# Editing a nanobody against a bacterial thioesterase domain-containing protein

Target, a bacterial thioesterase domain-containing protein: MLTDKEKLKLLETHKPPCLDTLKGRATQLNSEKQTVIMEFDAVPEFCHSEAQIVQGGFITGMMDTCMAHLLIALLDFKFNPMSLDINVSFLAPAHPGILVAEAKILRIGKSIAFLSSTLSQGEKLVATSTSTIKLIPRL

Starting nanobody, numbered sequentially along the chain: EVQLVESGGGLVQPGGSLTLSCAASGFTVEYAIMAWYRQAPGKKRELVAFILLFGSAVYMDSVKGRFTISRDNAKNSVYLQMNSLRAEDTAVYYCAAHDLDTLRRSWGQGTLVTVSS

All structures and outcomes here are computed predictions, and none has been confirmed by experiment.

## Step 1: Arg105Tyr

Arg105Tyr, in the binder's CDR3, was likely a large setback. The arginine had rested against target Glu123 and formed a salt bridge with it, whereas the tyrosine variant could not be placed reliably on the target. A neutral ring cannot supply a positive charge to pair with glutamate, which probably explains the loss. The starting design was kept.

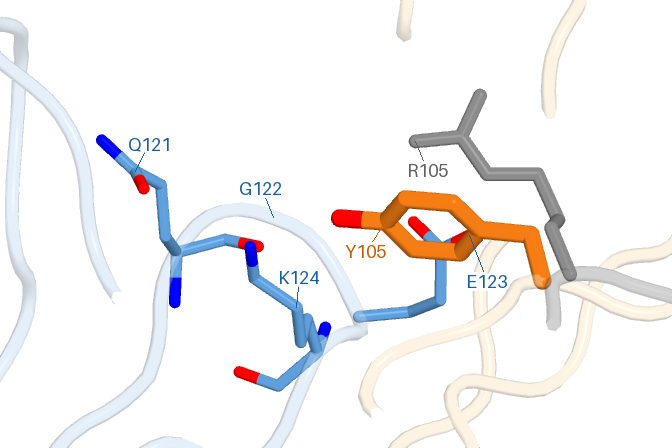
Arg105Tyr superimposed on the earlier pose, with the old side chain in gray, the new one in orange and target residues Gln121 to Lys124 in blue. Here and below, any dashes link polar atoms that lie close in one sampled model; the text follows the consensus of the predictions, so the two can differ.

## Step 2: Val58Ile

The predicted affinity of the CDR2 variant Val58Ile showed no real departure from the best design so far. Valine had only grazed target Gln28, while isoleucine, one carbon larger, reached target Ile37 and Val100. These hydrophobic contacts looked suitable but brought no evident benefit, and the edit was dropped.

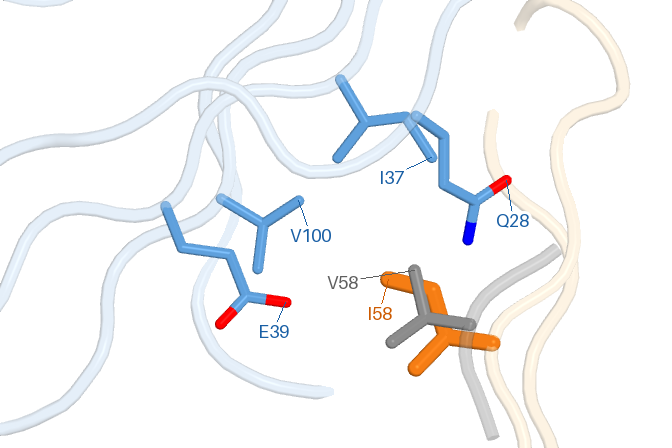
Val58Ile with target Gln28, Ile37, Glu39 and Val100.

## Step 3: Leu100Lys

Leu100Lys, in CDR3, was expected to strengthen the complex. The leucine had leaned on target Leu125, yet the lysine found no lasting partner, so the contacts do not explain the gain. A charged side chain may simply suit a partly exposed position better than a hydrophobic one. The edit was carried forward.

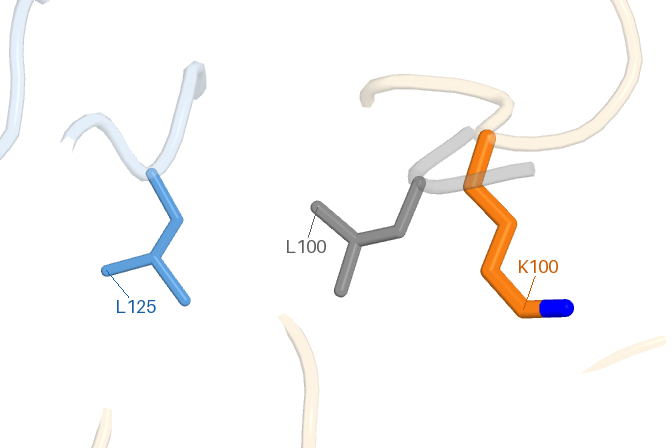
Leu100Lys with target Leu125.

## Step 4: Phe50His and His98Tyr

Together, Phe50His in CDR2 and His98Tyr in CDR3 were modelled as an affinity-enhancing change. Phenylalanine had touched target Val100 and Gly122. Histidine gave up Val100 but stayed against Gly122 and hydrogen-bonded to its backbone, something a phenyl ring lacks the polar atoms to do. At binder position 98, tyrosine kept the contacts with target Glu123 and Lys124 and extended to Ala92. Either edit could have helped, and both were carried forward.

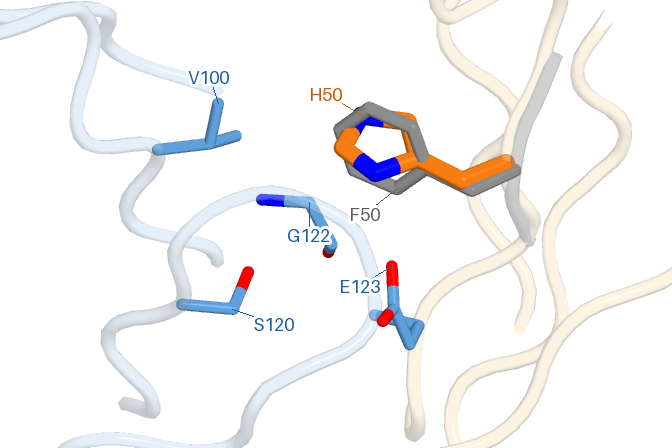
Phe50His with target Val100, Ser120, Gly122 and Glu123.

## Step 5: Thr28Asp

With Thr28Asp made in CDR1, recognition of the target was predicted to deteriorate sharply. Neither threonine nor aspartate made a persistent contact with the target, so the interface offers no direct explanation. The added negative charge or a change in loop shape may have been responsible. Threonine was retained.

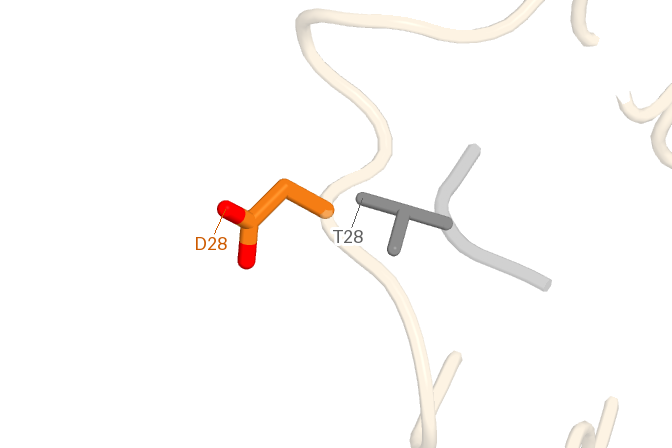
Thr28Asp, with no target residue near enough to show.

## Step 6: Met34Val and Tyr98His

In computed binding, the variant with Met34Val and Tyr98His was essentially unchanged. Binder position 34, in CDR1, had no steady hold on the target with either side chain. Restoring histidine at 98 lost target Ala92 but preserved Glu123 and Lys124, while binder Ala96 gained a contact with target Glu123. The Ala92 contact thus seemed dispensable, unless the other changes compensated for it. Neither edit was kept.

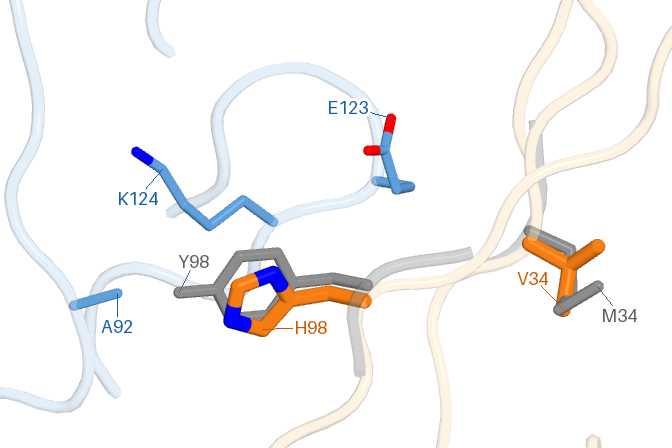
Tyr98His and Met34Val with target Ala92, Glu123 and Lys124.

## Step 7: Tyr98His and Asp101Asn

Pairing Tyr98His with Asp101Asn was likely a wash. Histidine again touched target Glu123 and Lys124 without reaching Ala92. Asp101Asn removed a negative charge from CDR3, at a position with no consistent target contact before or after. The result again suggested that either ring could serve at binder position 98, and the best design so far stood.

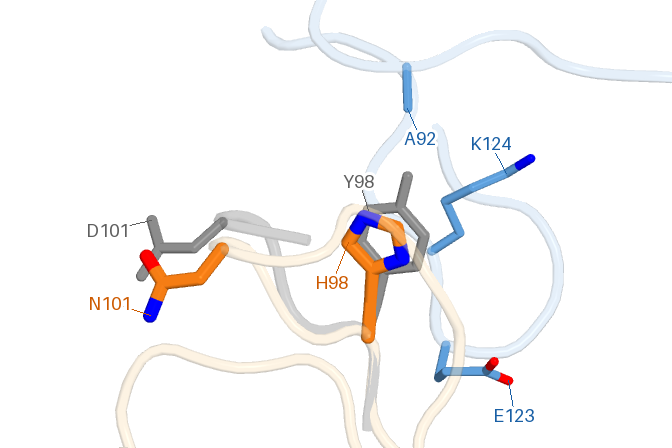
Tyr98His and Asp101Asn with target Ala92, Glu123 and Lys124.

## Step 8: Phe54Asn and Tyr98Asn

Predicted affinity with Phe54Asn and Tyr98Asn showed a steep decline from the best design so far. Binder Phe54, in CDR2, had lain across the target strands bearing Glu102 to Lys104 and Ser116 to Thr118, with a backbone hydrogen bond to Glu102. Binder Tyr98 had covered target Ala92, Glu123 and Lys124. The variant had no dependable binding arrangement. Small, polar asparagine probably could not replace the broad packing of a ring, although the two effects could not be separated. Both edits were discarded.

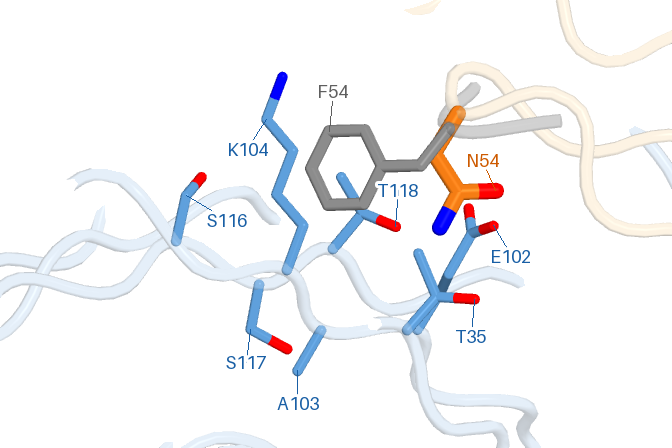
Phe54Asn superimposed on the earlier pose, with target Thr35, Glu102 to Lys104 and Ser116 to Thr118.

## Step 9: Met34Val

Met34Val alone was expected to leave the complex about as strong as before, and it was not kept. Neither residue engaged the target steadily, and binder Ala96 again met target Glu123. Compensation in step 6 therefore seemed unlikely. If tyrosine and histidine were roughly equivalent at position 98, Phe50His was the more probable source of the gain in step 4, though it was never tried alone.

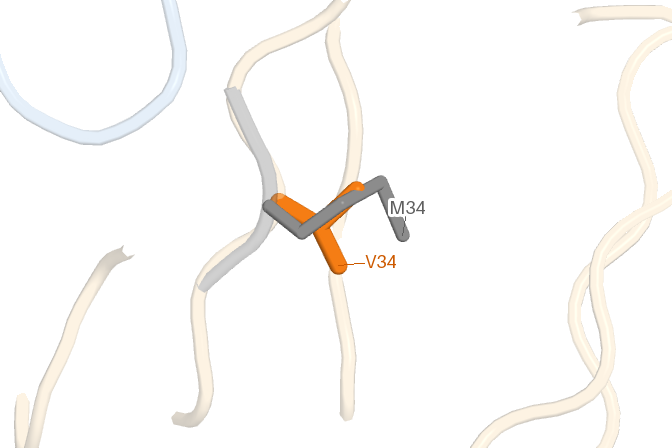
Met34Val, with no target residue close enough to draw.

## Step 10: Ala35Pro and Phe54Asn

The combination of Ala35Pro and Phe54Asn was modelled as a strongly affinity-reducing change. Binder Ala35, in CDR1, had only brushed target Glu123, in contrast to the extensive packing of Phe54, and the variant settled into no convincing pose. Phe54Asn was shared with step 8, which cast suspicion on the loss of the ring. However, proline restricts the backbone and removes an amide hydrogen, so it may have done harm of its own. Neither edit was adopted.

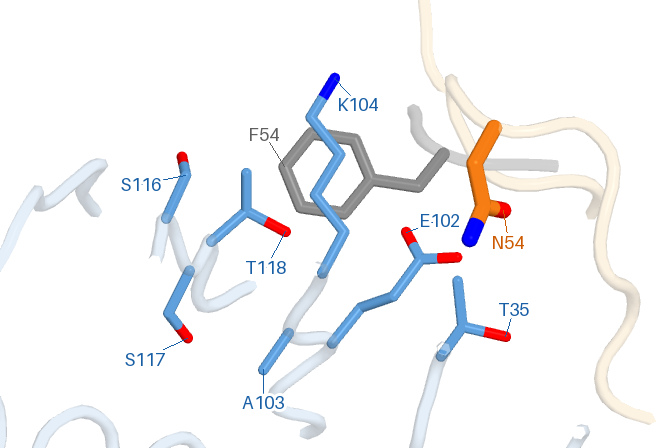
Phe54Asn overlaid on the earlier pose, with target residues including Glu102, Lys104, Ser116 and Thr118.

## Step 11: Gly55Tyr

Once Gly55Tyr was made in CDR2, recognition of the target was predicted to worsen greatly. In the best design so far, the glycine backbone hydrogen-bonded to target Glu102, but with tyrosine the binder's placement became uncertain. Glycine permits tight turns and close approaches, and a bulky side chain may have distorted the loop around the glutamate. Glycine stayed.

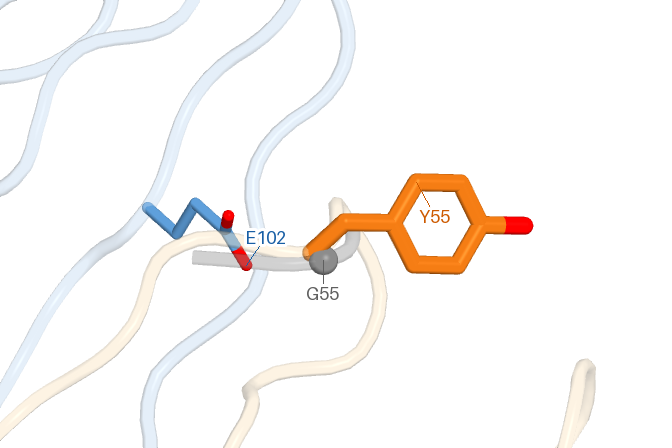
Gly55Tyr with target Glu102.

## Step 12: Leu52Tyr and Ala57Asp

In modelled binding, the CDR2 variant carrying Leu52Tyr and Ala57Asp was severely impaired. Binder Leu52 had rested on target Glu102, and the backbone of binder Ala57 had hydrogen-bonded to target Gln28. No trustworthy complex emerged after the edits. Crowding by tyrosine and an extra negative charge near an acidic surface were both plausible causes, and the pair was set aside.

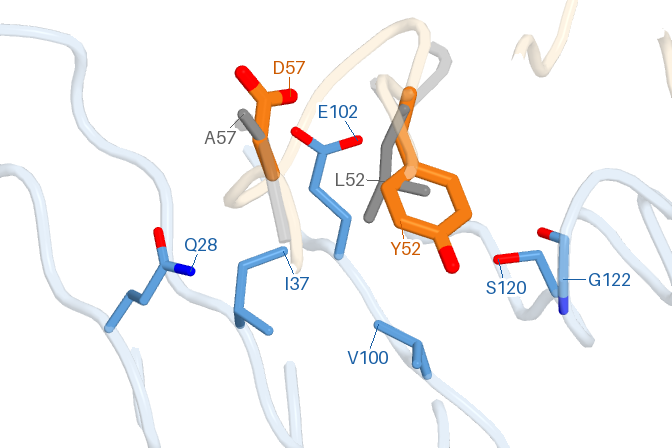
Leu52Tyr and Ala57Asp superimposed on the earlier pose, with target residues including Gln28, Ile37, Val100 and Glu102.

## Step 13: Leu52Tyr

Leu52Tyr by itself was likely a major setback. Replacing the leucine beside target Glu102 again left the binder without a reliable pose, perhaps because the longer, rigid ring did not fit. This edit was sufficient to account for step 12, leaving the effect of Ala57Asp unknown. Leucine was retained.

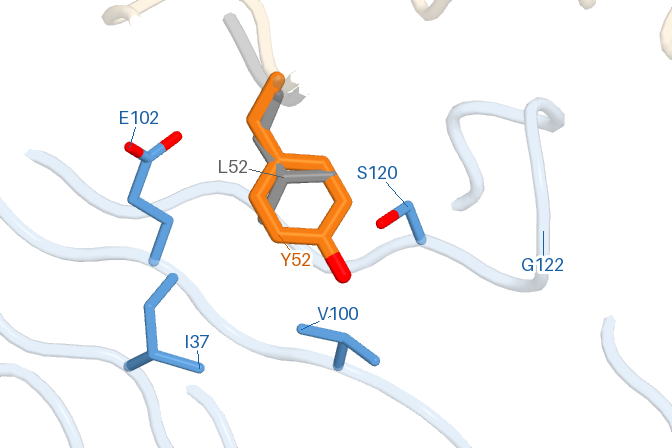
Leu52Tyr overlaid on the earlier pose, with target Ile37, Val100, Glu102, Ser120 and Gly122.

## Step 14: Ile33Arg

The computed affinity of the CDR1 variant Ile33Arg fell far below that of the best design so far. Isoleucine had nestled against target Glu123 and Leu125, whereas the arginine variant could not be positioned with confidence. A nearby glutamate does not guarantee a useful salt bridge, and this site appeared to need compact, nonpolar packing instead. The edit was rejected.

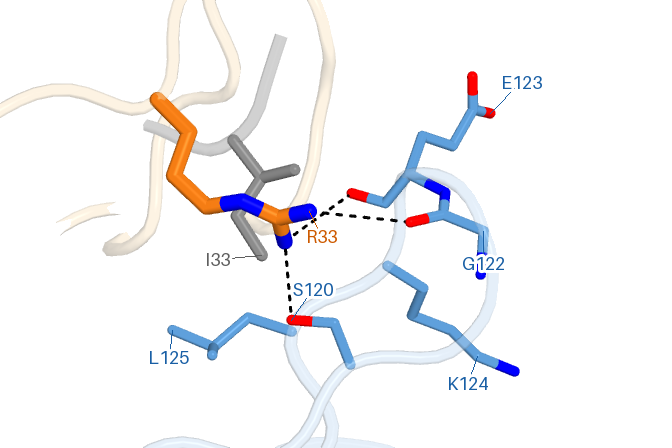
Ile33Arg with target Ser120 and Gly122 to Leu125.

## Step 15: Tyr98Arg and Arg105Trp

Tyr98Arg with Arg105Trp was expected to weaken the complex greatly. The edits removed both the ring lying on target Ala92, Glu123 and Lys124 and the original salt bridge to Glu123, and no well-defined pose remained. Arginine at binder position 98 evidently did not rescue the variant. The result agreed with step 1, although either edit could have contributed, and neither was kept.

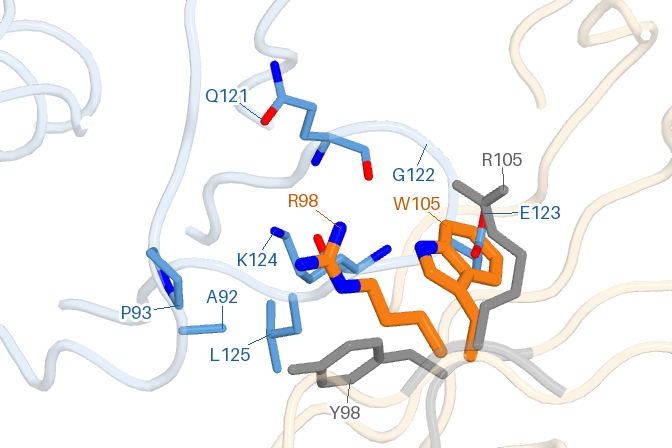
Tyr98Arg and Arg105Trp superimposed on the earlier pose, with target Ala92, Pro93 and Gln121 to Leu125.

## Step 16: Gly55Val and Arg105Ile

Gly55Val with Arg105Ile was predicted to be a strongly affinity-reducing change. Valine put a branched side chain where the binder's backbone had bonded to target Glu102, and isoleucine could not form the salt bridge to target Glu123. The variant's binding geometry was unresolved. Both positions had fared badly when changed singly to tyrosine, so either edit might have sufficed. Both were dropped.

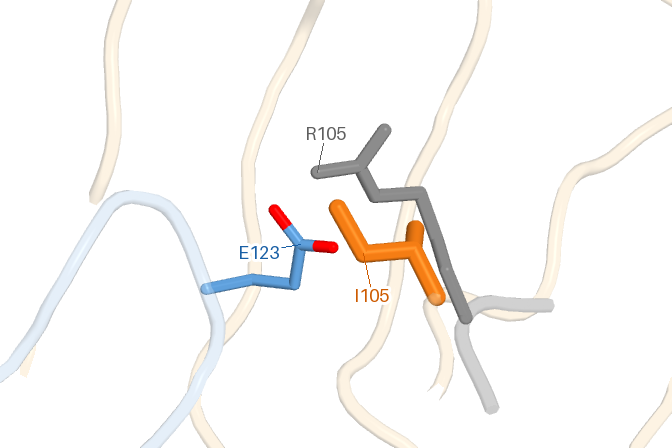
Arg105Ile overlaid on the earlier pose, with target Glu123.

## The design with Phe50His, His98Tyr and Leu100Lys

The best design overall was the one from step 4. It was predicted to bind far better than the starting nanobody, with moderate confidence in the modelled interface.

Final sequence: EVQLVESGGGLVQPGGSLTLSCAASGFTVEYAIMAWYRQAPGKKRELVAHILLFGSAVYMDSVKGRFTISRDNAKNSVYLQMNSLRAEDTAVYYCAAYDKDTLRRSWGQGTLVTVSS

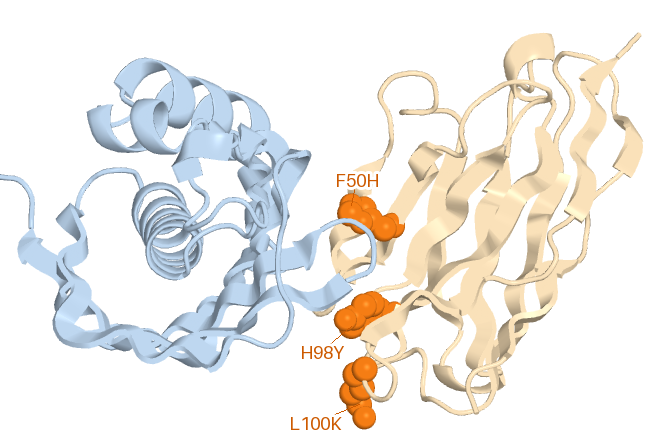
The whole final complex, with the target in pale blue, the binder in pale orange and the side chains changed from the start as orange spheres.

## What this target wants from a binder

The predictions favor a binder organized around target Glu102 and Glu123. Glu102 takes hydrogen bonds from the backbone of binder residues 53 to 56 and from the Ser56 side chain. This loop appears best served by leucine at 52, glycine at 55 and probably an aromatic ring at 54 to cover the target's strands.

Target Glu123 is met by the positive charge of binder Arg105 and a hydrogen bond from framework Tyr37, with the binder's nonpolar Ile33 alongside. The predictions also favor histidine at binder position 50, bonding to the backbone of target Gly122, and lysine over leucine at binder position 100. Tyrosine or histidine serves at 98.

The predictions disfavor uncharged replacements at 105, added bulk at 52 or 55, arginine at 33 and, for reasons the contacts do not reveal, aspartate at 28. Extra packing alone, as at position 58, brought no predicted gain.